# Fitting a minibinder to a mixed surface on a diguanylate cyclase

A protein surface that mixes charged, polar and greasy side chains poses an awkward problem. A binder has to cover the hydrocarbon while replacing the hydrogen bonds that nearby polar groups would otherwise make with water, and a charge that suits one neighbor may repel the next. Our target, a diguanylate cyclase, presents such a patchwork across helices, strands and loops.

The target sequence is: MPRDIDALTQLYTAAYIEEDLADEMSRARRFGRDLGLLLLEPIIPDTLRLDMNYPVLKRLAQTCRHCTRQVDDGVRLANQILLVLPETSAEGIETIAGKIANSFEECTFTHSNTGQTFVGRFHDARVVFPNEIEDAHQLVDMLKAQLNQSKNASKG

The starting design, a minibinder of 64 residues, is: GPAGDVSPAQKRRMHAALRRHKKAPGYSVKKTMDAFRARFNIPFYSEEDFRLWAQHLEDYFARQ

Predicted starting complex, target first:
Amino acid sequence: MPRDIDALTQLYTAAYIEEDLADEMSRARRFGRDLGLLLLEPIIPDTLRLDMNYPVLKRLAQTCRHCTRQVDDGVRLANQILLVLPETSAEGIETIAGKIANSFEECTFTHSNTGQTFVGRFHDARVVFPNEIEDAHQLVDMLKAQLNQSKNASKG
Amino acid sequence: GPAGDVSPAQKRRMHAALRRHKKAPGYSVKKTMDAFRARFNIPFYSEEDFRLWAQHLEDYFARQ
């Protein structure tokens, strides 16, 4: 039985960061292997965000589960999904992010009150665990900062 | 979380309730989140989730 599972997404909760991510970082460091990290945030029209956050995030979580391996872990962080990808290089992260993007773009979301539609898209941030970072929360904060930079760059 | 859209009337009720909680002495994010879970059946998973949702609700009315 999984401990600390998020009911909306069926992914791990943020509790994963303190214990399980730290363990993955220790293993990667000890064995000299890559640990890939991929942070995803769905793109939702601003006027629809209140109504559409949960159904869109739920669908992105399902897409992530279908596109990742059994050894990969997904973590819900508010309106974001963190994917923890053991033994995954930068090229591997790019491949997985591309798979998820292609599959999620096949989803069309409809806001029932207005009839507005939009296609499944997300911002993302990608990193291979840099060994000098010792704290799991620091690693996640670095990813969140990179995601915010990506969101700002897409605006111009 | 709840599937589908919340009616404009329900959004107004949620917004009024949020303002009442914030104005009350001893305002607590956790207690407000728990009250909203119970009253509006919204599956907040954390205080951060509630804060973001509450900000989206405020943004919705700022655009009206």
């Amino acid at each position: 039985m999984p401990r600390d599972i998020d009911a909306l997404t069926q992914l791990y909760t943020a509790a994963y960061i303190e214990e399980d991510l730290a363990d993955e970082m220790s293993r990667a460091r000890r064995f000299g292997r890559d640990l890939g990290l991929l942070l995803l945030e769905p793109i939702i029209p601003d006027t629809l965000r209140l109504d559409m956050n949960y159904p869109v995030l739920k669908r992105l979580a399902q897409t992530c589960r279908h596109c990742t391996r059994q050894v990969d872990d997904g973590v819900r962080l508010a309106n974001q999904i963190l994917l923890v990808l053991p033994e995954t290089s930068a090229e591997g992260i790019e491949t997985i992010a591309g798979k998820i993007a292609n599959s999620f773009e096949e989803c069309t979301f409809t806001h029932s009150n207005t009839g507005q539609t939009f296609v499944g898209r997300f911002h993302d941030a990608r990193v291979v665990f840099p060994n000098e970072i010792e704290d799991a929360h620091q690693l996640v904060d670095m990813l969140k900062a990179q995601l915010n930079q990506s969101k700002n760059a897409s605006k111009g | 979380g709840p599937a589908g859209d919340v009616s404009p009337a329900q959004k107004r009720r949620m917004h009024a309730a949020l303002r009442r909680h914030k104005k009350a002495p001893g305002y607590s994010v956790k207690k407000t989140m728990d009250a909203f879970r119970a009253r509006f059946n919204i599956p907040f998973y954390s205080e951060e989730d509630f804060r973001l949702w509450a900000q989206h609700l405020e943004d919705y009315f700022a655009r009206q």

All the structures and binding effects described here are computed, and none has been measured. Each variant is built on the best design so far, the incumbent, and compared with it. Its swaps carry forward only if it comes out ahead. The starting design has no placement on the target that the prediction trusts.

## The binder's helices and loops

The first variant makes the swap Trp53Leu in the binder's third helix, and it comes out behind in the prediction. A broad aromatic ring gives way to a smaller, branched side chain with less surface to bury. Neither design settles convincingly on the target, however, so no particular contact can be blamed.

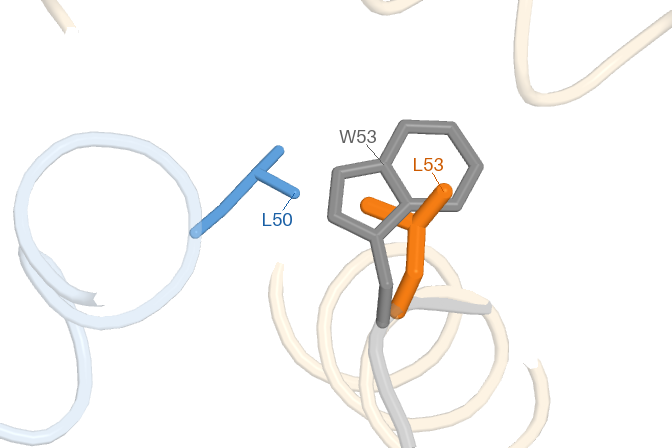
Trp53Leu beside the target's Leu50, with the old side chain in gray, the new one in orange and target residues in blue. Each close-up shows one of several predicted models, with close polar atoms joined by dashes; the text counts only contacts that most of the models share.

Pairing Lys11Arg in the first helix with Glu48Gln in the third also puts the design behind. One swap spreads a positive charge over a wider group, and the other neutralizes an acid. The binder's position remains uncertain, and the effects of the two cannot be separated.

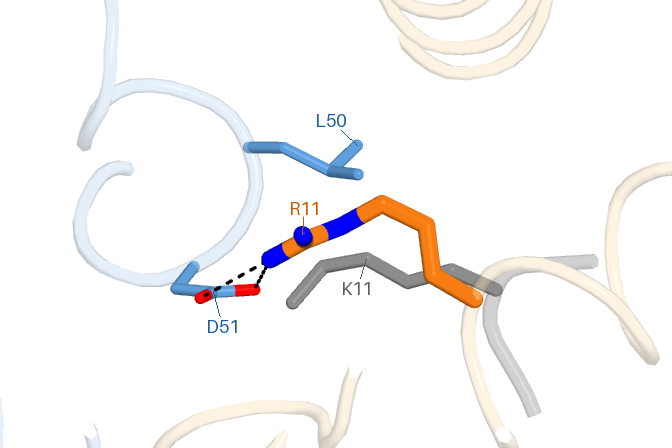
Lys11Arg with the target's Leu50 and Asp51.

With Asp49Leu, again in the third helix, the variant trails the incumbent. Leucine has roughly the shape of aspartate but neither its charge nor its ability to accept hydrogen bonds. There is still no dependable interface in which to judge that loss.

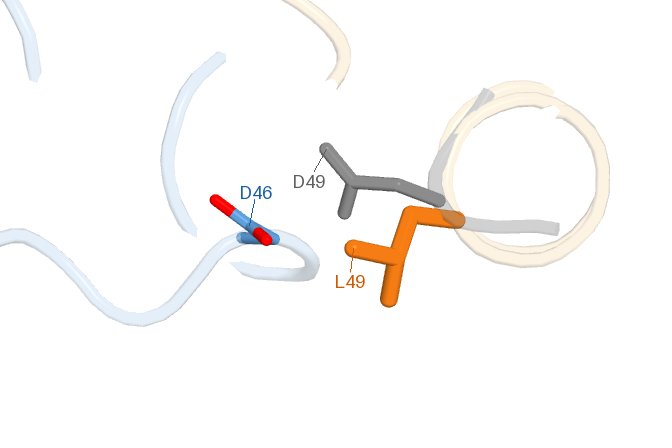
Asp49Leu near the target's Asp46, with the old binder laid onto the new pose.

Two loop swaps, Asp5Gly and Ile42Lys, together come out behind. Glycine removes an acid and loosens the backbone near the binder's N-terminus, while lysine puts a charge where there was hydrocarbon. Either could be responsible, and the model offers no reliable contacts to decide between them.

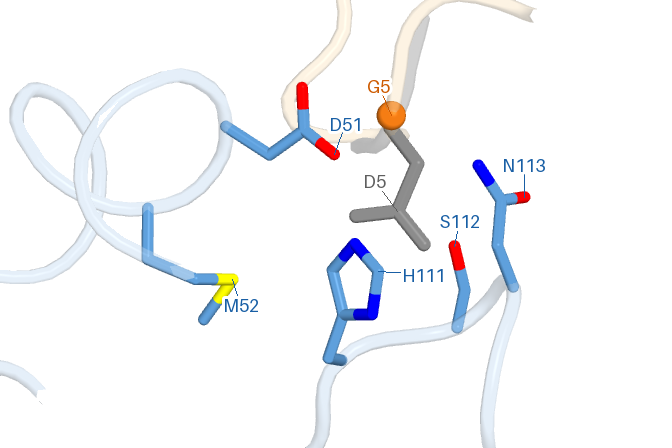
Asp5Gly with the target's Asp51, Met52, His111, Ser112 and Asn113.

Tyr45Arg, in the loop before the third helix, falls behind in the prediction too. It trades an aromatic ring for a long, flexible cation. The docking is unresolved on both sides of the swap, which leaves the result unexplained and the starting design still the incumbent.

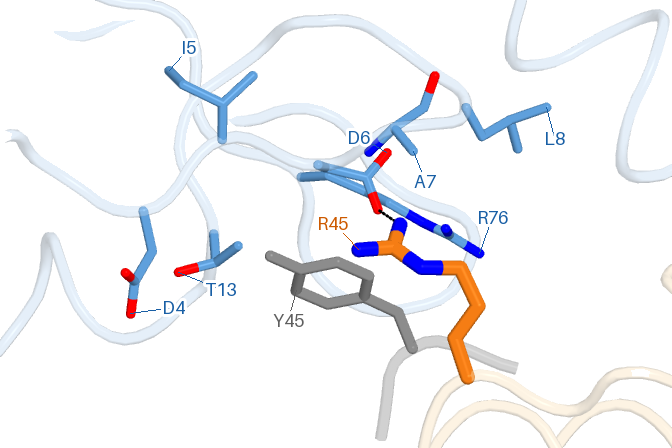
Tyr45Arg among target residues including Asp6, Ala7, Leu8, Thr13 and Arg76.

## Around the target's Asp51 and Tyr54

Asp5Glu lengthens a side chain in the binder's N-terminal loop by one methylene, and the variant comes out ahead, becoming the incumbent. The binder now takes up a well-defined position. Glu5 lies against the target's Asp51, His111 and Ser112, and it hydrogen bonds to both the backbone and the side chains of the target's Ser112 and Asn113.

Backbone amides and polar side chains in a loop can make a good cradle for a carboxylate, and the extra length may let this one sit more comfortably. The target's Asp51 brings a like charge close by, but the hydrogen bonds appear to be worth that price.

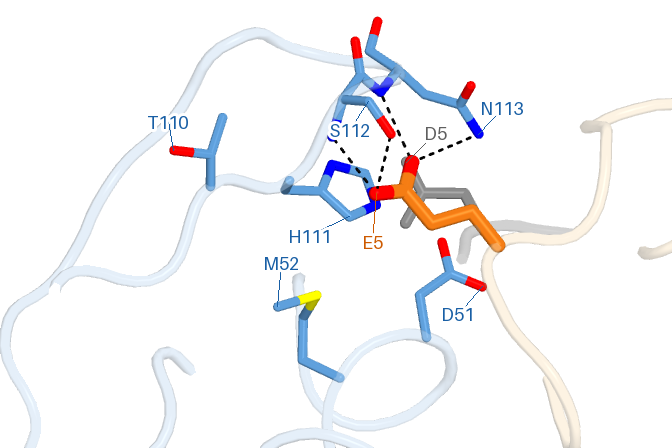
Asp5Glu with the target's Asp51, His111, Ser112 and Asn113.

Reversing a charge in the first helix with Lys11Glu leaves the design far behind in the prediction. The binder's Lys11 rests against the target's Leu50 and forms a salt bridge with its Asp51, using both its hydrocarbon stem and its charged tip. With glutamate there, the binder loses its defined position. A likely cause is that attraction to Asp51 turns into repulsion, in a region that already holds the binder's Glu5.

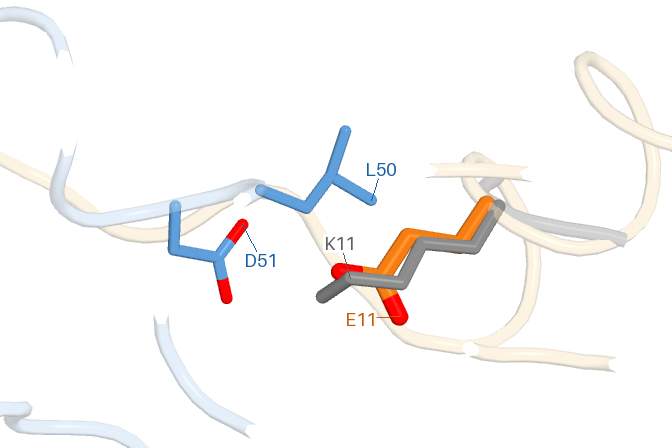
Lys11Glu with the target's Leu50 and Asp51, the variant laid onto the earlier design's pose.

The Glu5Asn variant comes out behind. The glutamate's hydrogen bonds to the target's Ser112 and Asn113 give way to an arrangement the model cannot pin down. Asparagine is shorter and neutral, so it would relieve the repulsion from the target's Asp51, but it is also a weaker hydrogen bond acceptor. The result suggests that the relief is not enough.

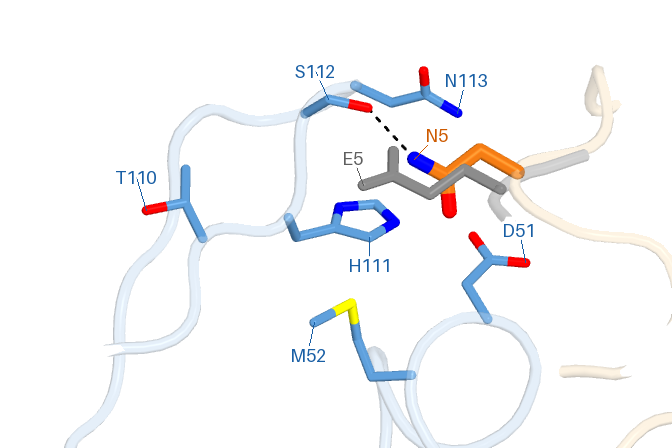
Glu5Asn with the target's Asp51, His111, Ser112 and Asn113.

Asp49Asn, in the third helix, lands far behind the incumbent. The binder's Asp49 forms a salt bridge with the target's Arg76 and also leans on, and hydrogen bonds to, the target's Tyr54. Asparagine keeps almost the same shape, yet the predicted complex no longer has a trustworthy geometry. That points to the negative charge as the important feature, a reading consistent with the earlier result for leucine.

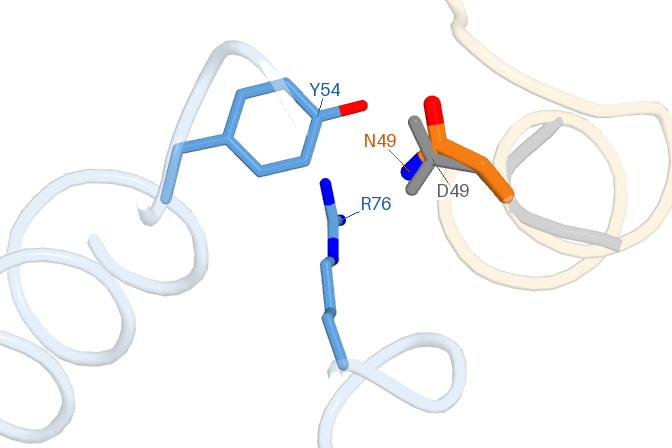
Asp49Asn with the target's Tyr54 and Arg76, the variant laid onto the earlier design's pose.

## The third helix and the loop before it

Further along the third helix, His56Phe comes out ahead in the prediction and is carried forward. Histidine lies against the target's Arg49 and Leu50, and phenylalanine keeps both neighbors while reaching the target's Asn53. A nonpolar ring is a reasonable partner for a leucine and the stem of an arginine.

The binder's Tyr45 shifts as well. It leaves the target's Ala7 and Leu8, meets Thr13, and hydrogen bonds to the backbone at Ala14 and Arg76. The gain therefore need not come from the new ring's own contacts.

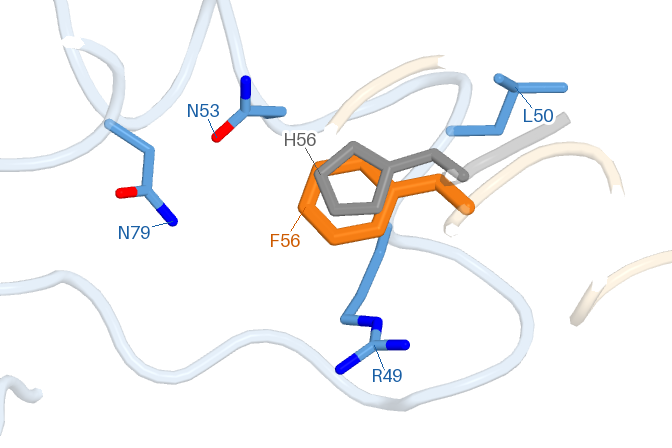
His56Phe with the target's Arg49, Leu50, Asn53 and Asn79.

A turn earlier in the same helix, Leu52Gly puts the variant far behind. Leucine sits against the target's Asn79, which glycine only grazes. The binder's Phe56 now contacts Asn79, while its Tyr45 loses touch with the target's Ala78 and its hydrogen bond to the Ala14 backbone. Removing the side chain probably leaves a gap, and glycine's flexibility may also weaken the helix.

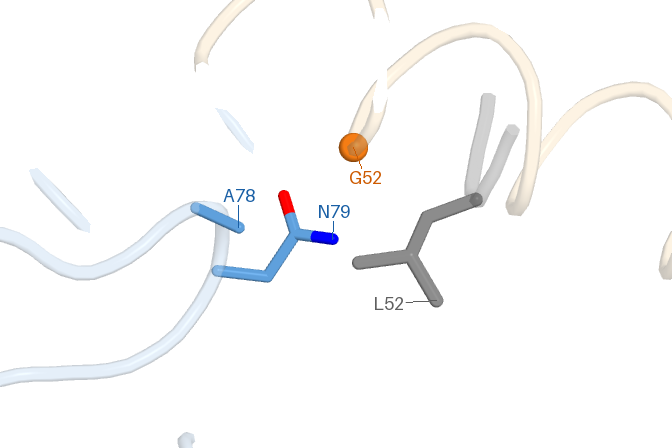
Leu52Gly with the target's Ala78 and Asn79.

The next variant combines Val6Ile in the N-terminal loop with Tyr45Gln in the loop before the third helix. It comes out ahead, and both swaps join the incumbent. Ile6 keeps valine's backbone hydrogen bond to the target's Asp51, and its longer side chain reaches the target's Leu50. The binder's Trp53 also gains contact with the target's Tyr54.

Gln45 touches only the target's Arg76. It gives up the tyrosine's contacts with Asp6, Thr13, Leu77 and Ala78 on the target, along with its hydrogen bonds to the target backbone. Better coverage of Leu50 is an appealing explanation, but neither swap is tested alone. We can say only that the design can advance without the tyrosine's broad footprint.

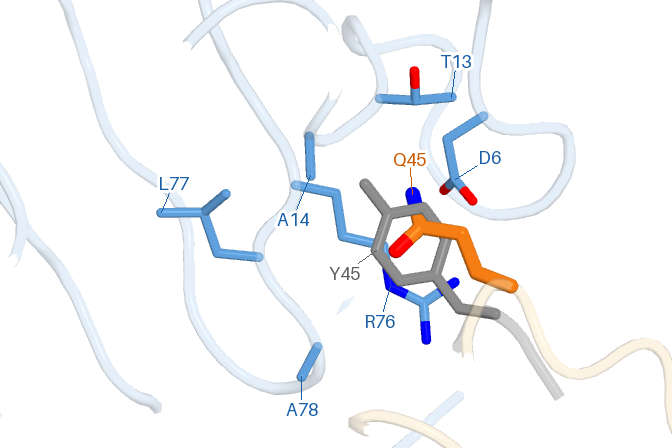
Tyr45Gln with the target's Asp6, Thr13, Ala14, Arg76, Leu77 and Ala78.

## Facing the target's Ser112, Leu50 and Asn79

Back in the N-terminal loop, Glu5Leu comes out behind in the prediction. Leucine still touches the target's Asp51, but it cannot replace the glutamate's hydrogen bonds to the target's Ser112 and Asn113. Next door, the binder's Ile6 loses both its contact with Leu50 and its backbone hydrogen bond to Asp51. Glu5 thus seems to hold its stretch of loop in place for its neighbor.

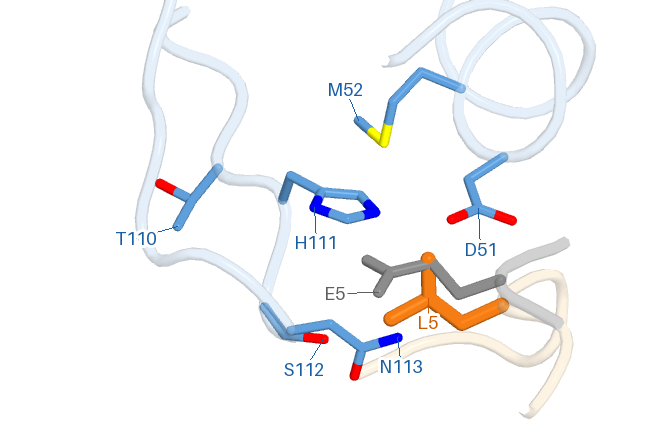
Glu5Leu with the target's Asp51, His111, Ser112 and Asn113.

Phe56Asn, in the third helix, comes out about level, so the incumbent keeps its phenylalanine. Asparagine still meets the target's Arg49 and Leu50 but falls short of its Asn53. If a small polar side chain does about as well, then neither the aromatic ring nor the Asn53 contact appears essential. The contacts alone do not explain why phenylalanine outdid histidine.

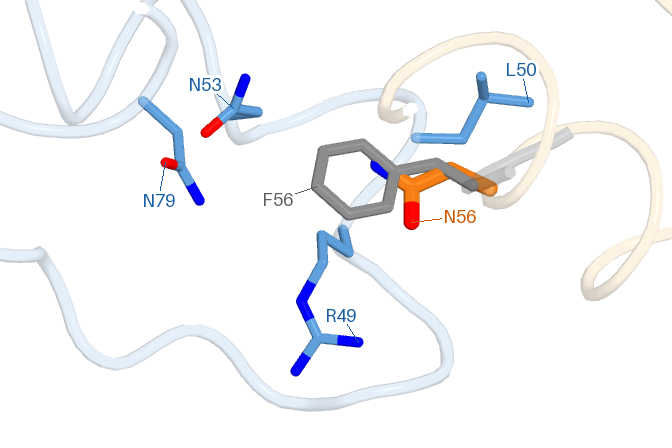
Phe56Asn with the target's Arg49, Leu50, Asn53 and Asn79.

Shortening a side chain in that helix with Leu52Val brings the variant out ahead, and it takes over as the incumbent. Valine contacts the target's Asn79, just as leucine does. Elsewhere, the binder's Gln45 gains contact with the target's Thr13, and its Glu5 loses the hydrogen bond to the Ser112 side chain while keeping the one to its backbone.

These small shifts give no clear reason for the gain. Taken with the glycine result, they suggest that position 52 needs some bulk, and that a compact side chain may let the helix sit better.

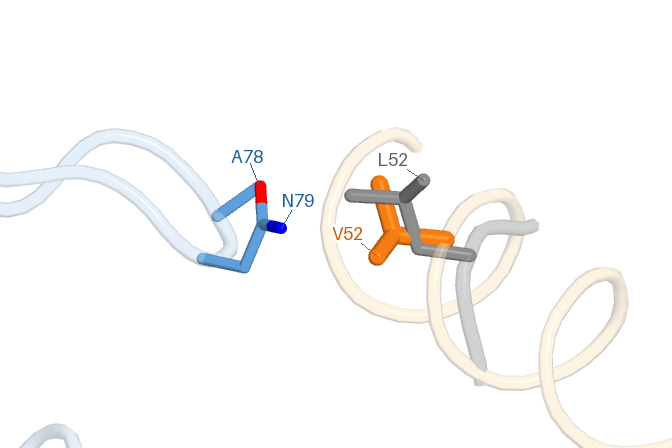
Leu52Val with the target's Ala78 and Asn79.

## The target's His111 to Asn113 segment and its neighbors

Glu5Asp and Gln45Ile, both in loops, together come out far behind in the prediction. Aspartate keeps the hydrogen bonds to the target backbone at Ser112 and Asn113, and it stays close to the like charge of Asp51. Its side-chain partner changes from the target's Asn113 to His111. Ile45 lies against the target's Arg76, whereas glutamine touched Thr13, and the binder's Pro43 meets the target's Tyr54.

So many contacts survive that they hardly account for a drop this large. The earlier preference for glutamate over aspartate makes position 5 a suspect, but isoleucine could share the blame.

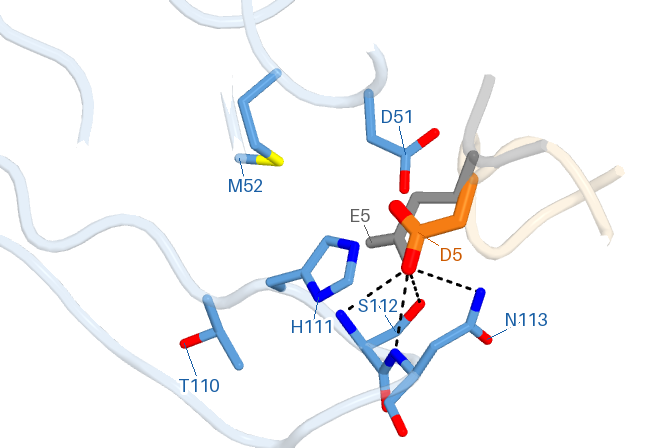
Glu5Asp with the target's Asp51, His111, Ser112 and Asn113.

A variant with Glu5Leu in the N-terminal loop and Phe56Glu in the third helix finishes far behind. Glu56 stays against the target's Arg49 and Leu50 and gains a salt bridge with the arginine, while the binder's Gln45 hydrogen bonds to the target's Asp6. Leu5, however, merely brushes the target's Ser112, and the glutamate's hydrogen bonds are gone. The binder's Asp49 and Trp53 both stop pressing against the target's Tyr54.

Glu5Leu was already unfavorable alone, on an earlier incumbent, so the effect of Glu56 is uncertain. Its new salt bridge does not rescue the pair.

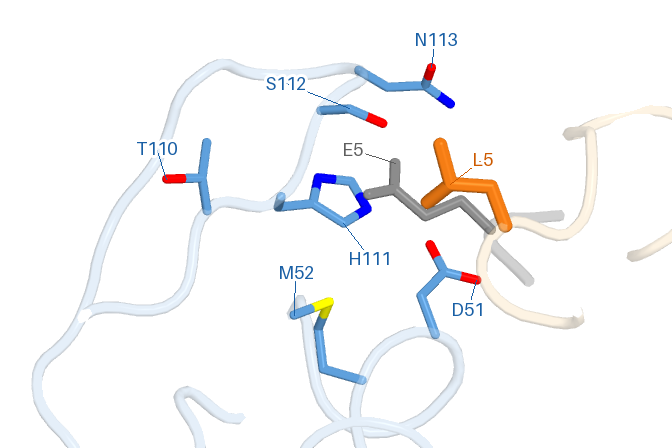
Glu5Leu with the target's Asp51, His111, Ser112 and Asn113.

Glu5His in the loop, combined with Trp53Tyr in the third helix, comes out behind the incumbent. Tyrosine keeps tryptophan's contacts with the target's Leu50 and Tyr54. Histidine touches and hydrogen bonds to the target's Asn113, but it loses the bonds to the target backbone and the contacts with Asp51, His111 and Ser112. The visible losses are at position 5, though the smaller ring at position 53 may also have a cost.

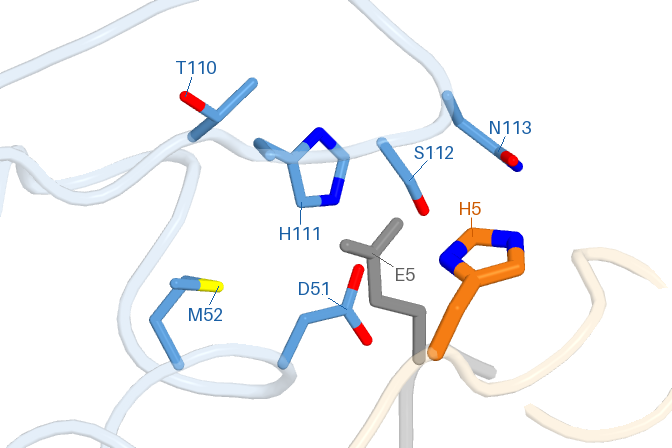
Glu5His with the target's Asp51, His111, Ser112 and Asn113.

## What this target wants from a binder

The best design overall carries Asp5Glu, Val6Ile, Tyr45Gln, Leu52Val and His56Phe. It comes out far ahead of the starting design in the prediction, and its interface is modelled with confidence.

Its sequence is: GPAGEISPAQKRRMHAALRRHKKAPGYSVKKTMDAFRARFNIPFQSEEDFRVWAQFLEDYFARQ

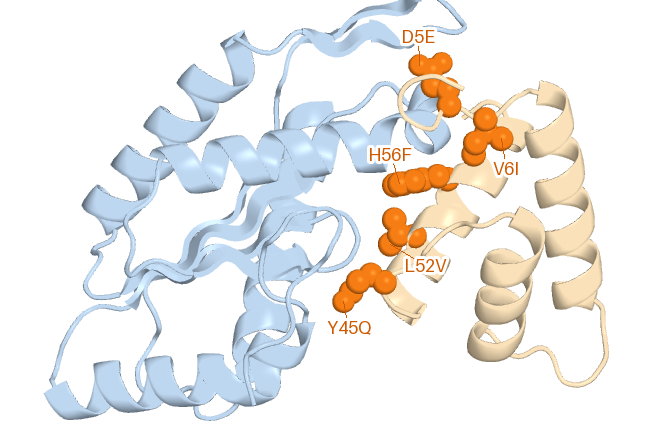
The whole final complex, with the target in pale blue, the binder in pale orange and the side chains that differ from the start as orange spheres.

The predictions favor three charged anchors on the binder. Glutamate at position 5 accepts hydrogen bonds from the target's Ser112 and Asn113 loop, and every variant that replaces it falls behind. Lysine at position 11 pairs with the target's Asp51. Aspartate at position 49 pairs with the target's Arg76 and hydrogen bonds to its Tyr54.

Between these anchors, the favored design covers the target's Leu50 with Ile6, the stem of Lys11, Trp53, Phe56 and Leu57, and its Trp53 also reaches the target's Tyr54. A compact hydrophobic side chain at binder position 52 suits the target's Asn79, with valine the best of those tried. Position 56 takes asparagine about as well as phenylalanine. The binder's Gln45 and Glu48 touch the target's Thr13 and Ala78 respectively, though neither has been shown to matter on its own.

The predictions argue against reversing the charge at binder position 11, neutralizing position 49, or stripping position 52 down to glycine. They also argue against giving up Glu5 to escape the nearby Asp51, because at this site a well-placed carboxylate appears to be worth an unfavorable neighbor.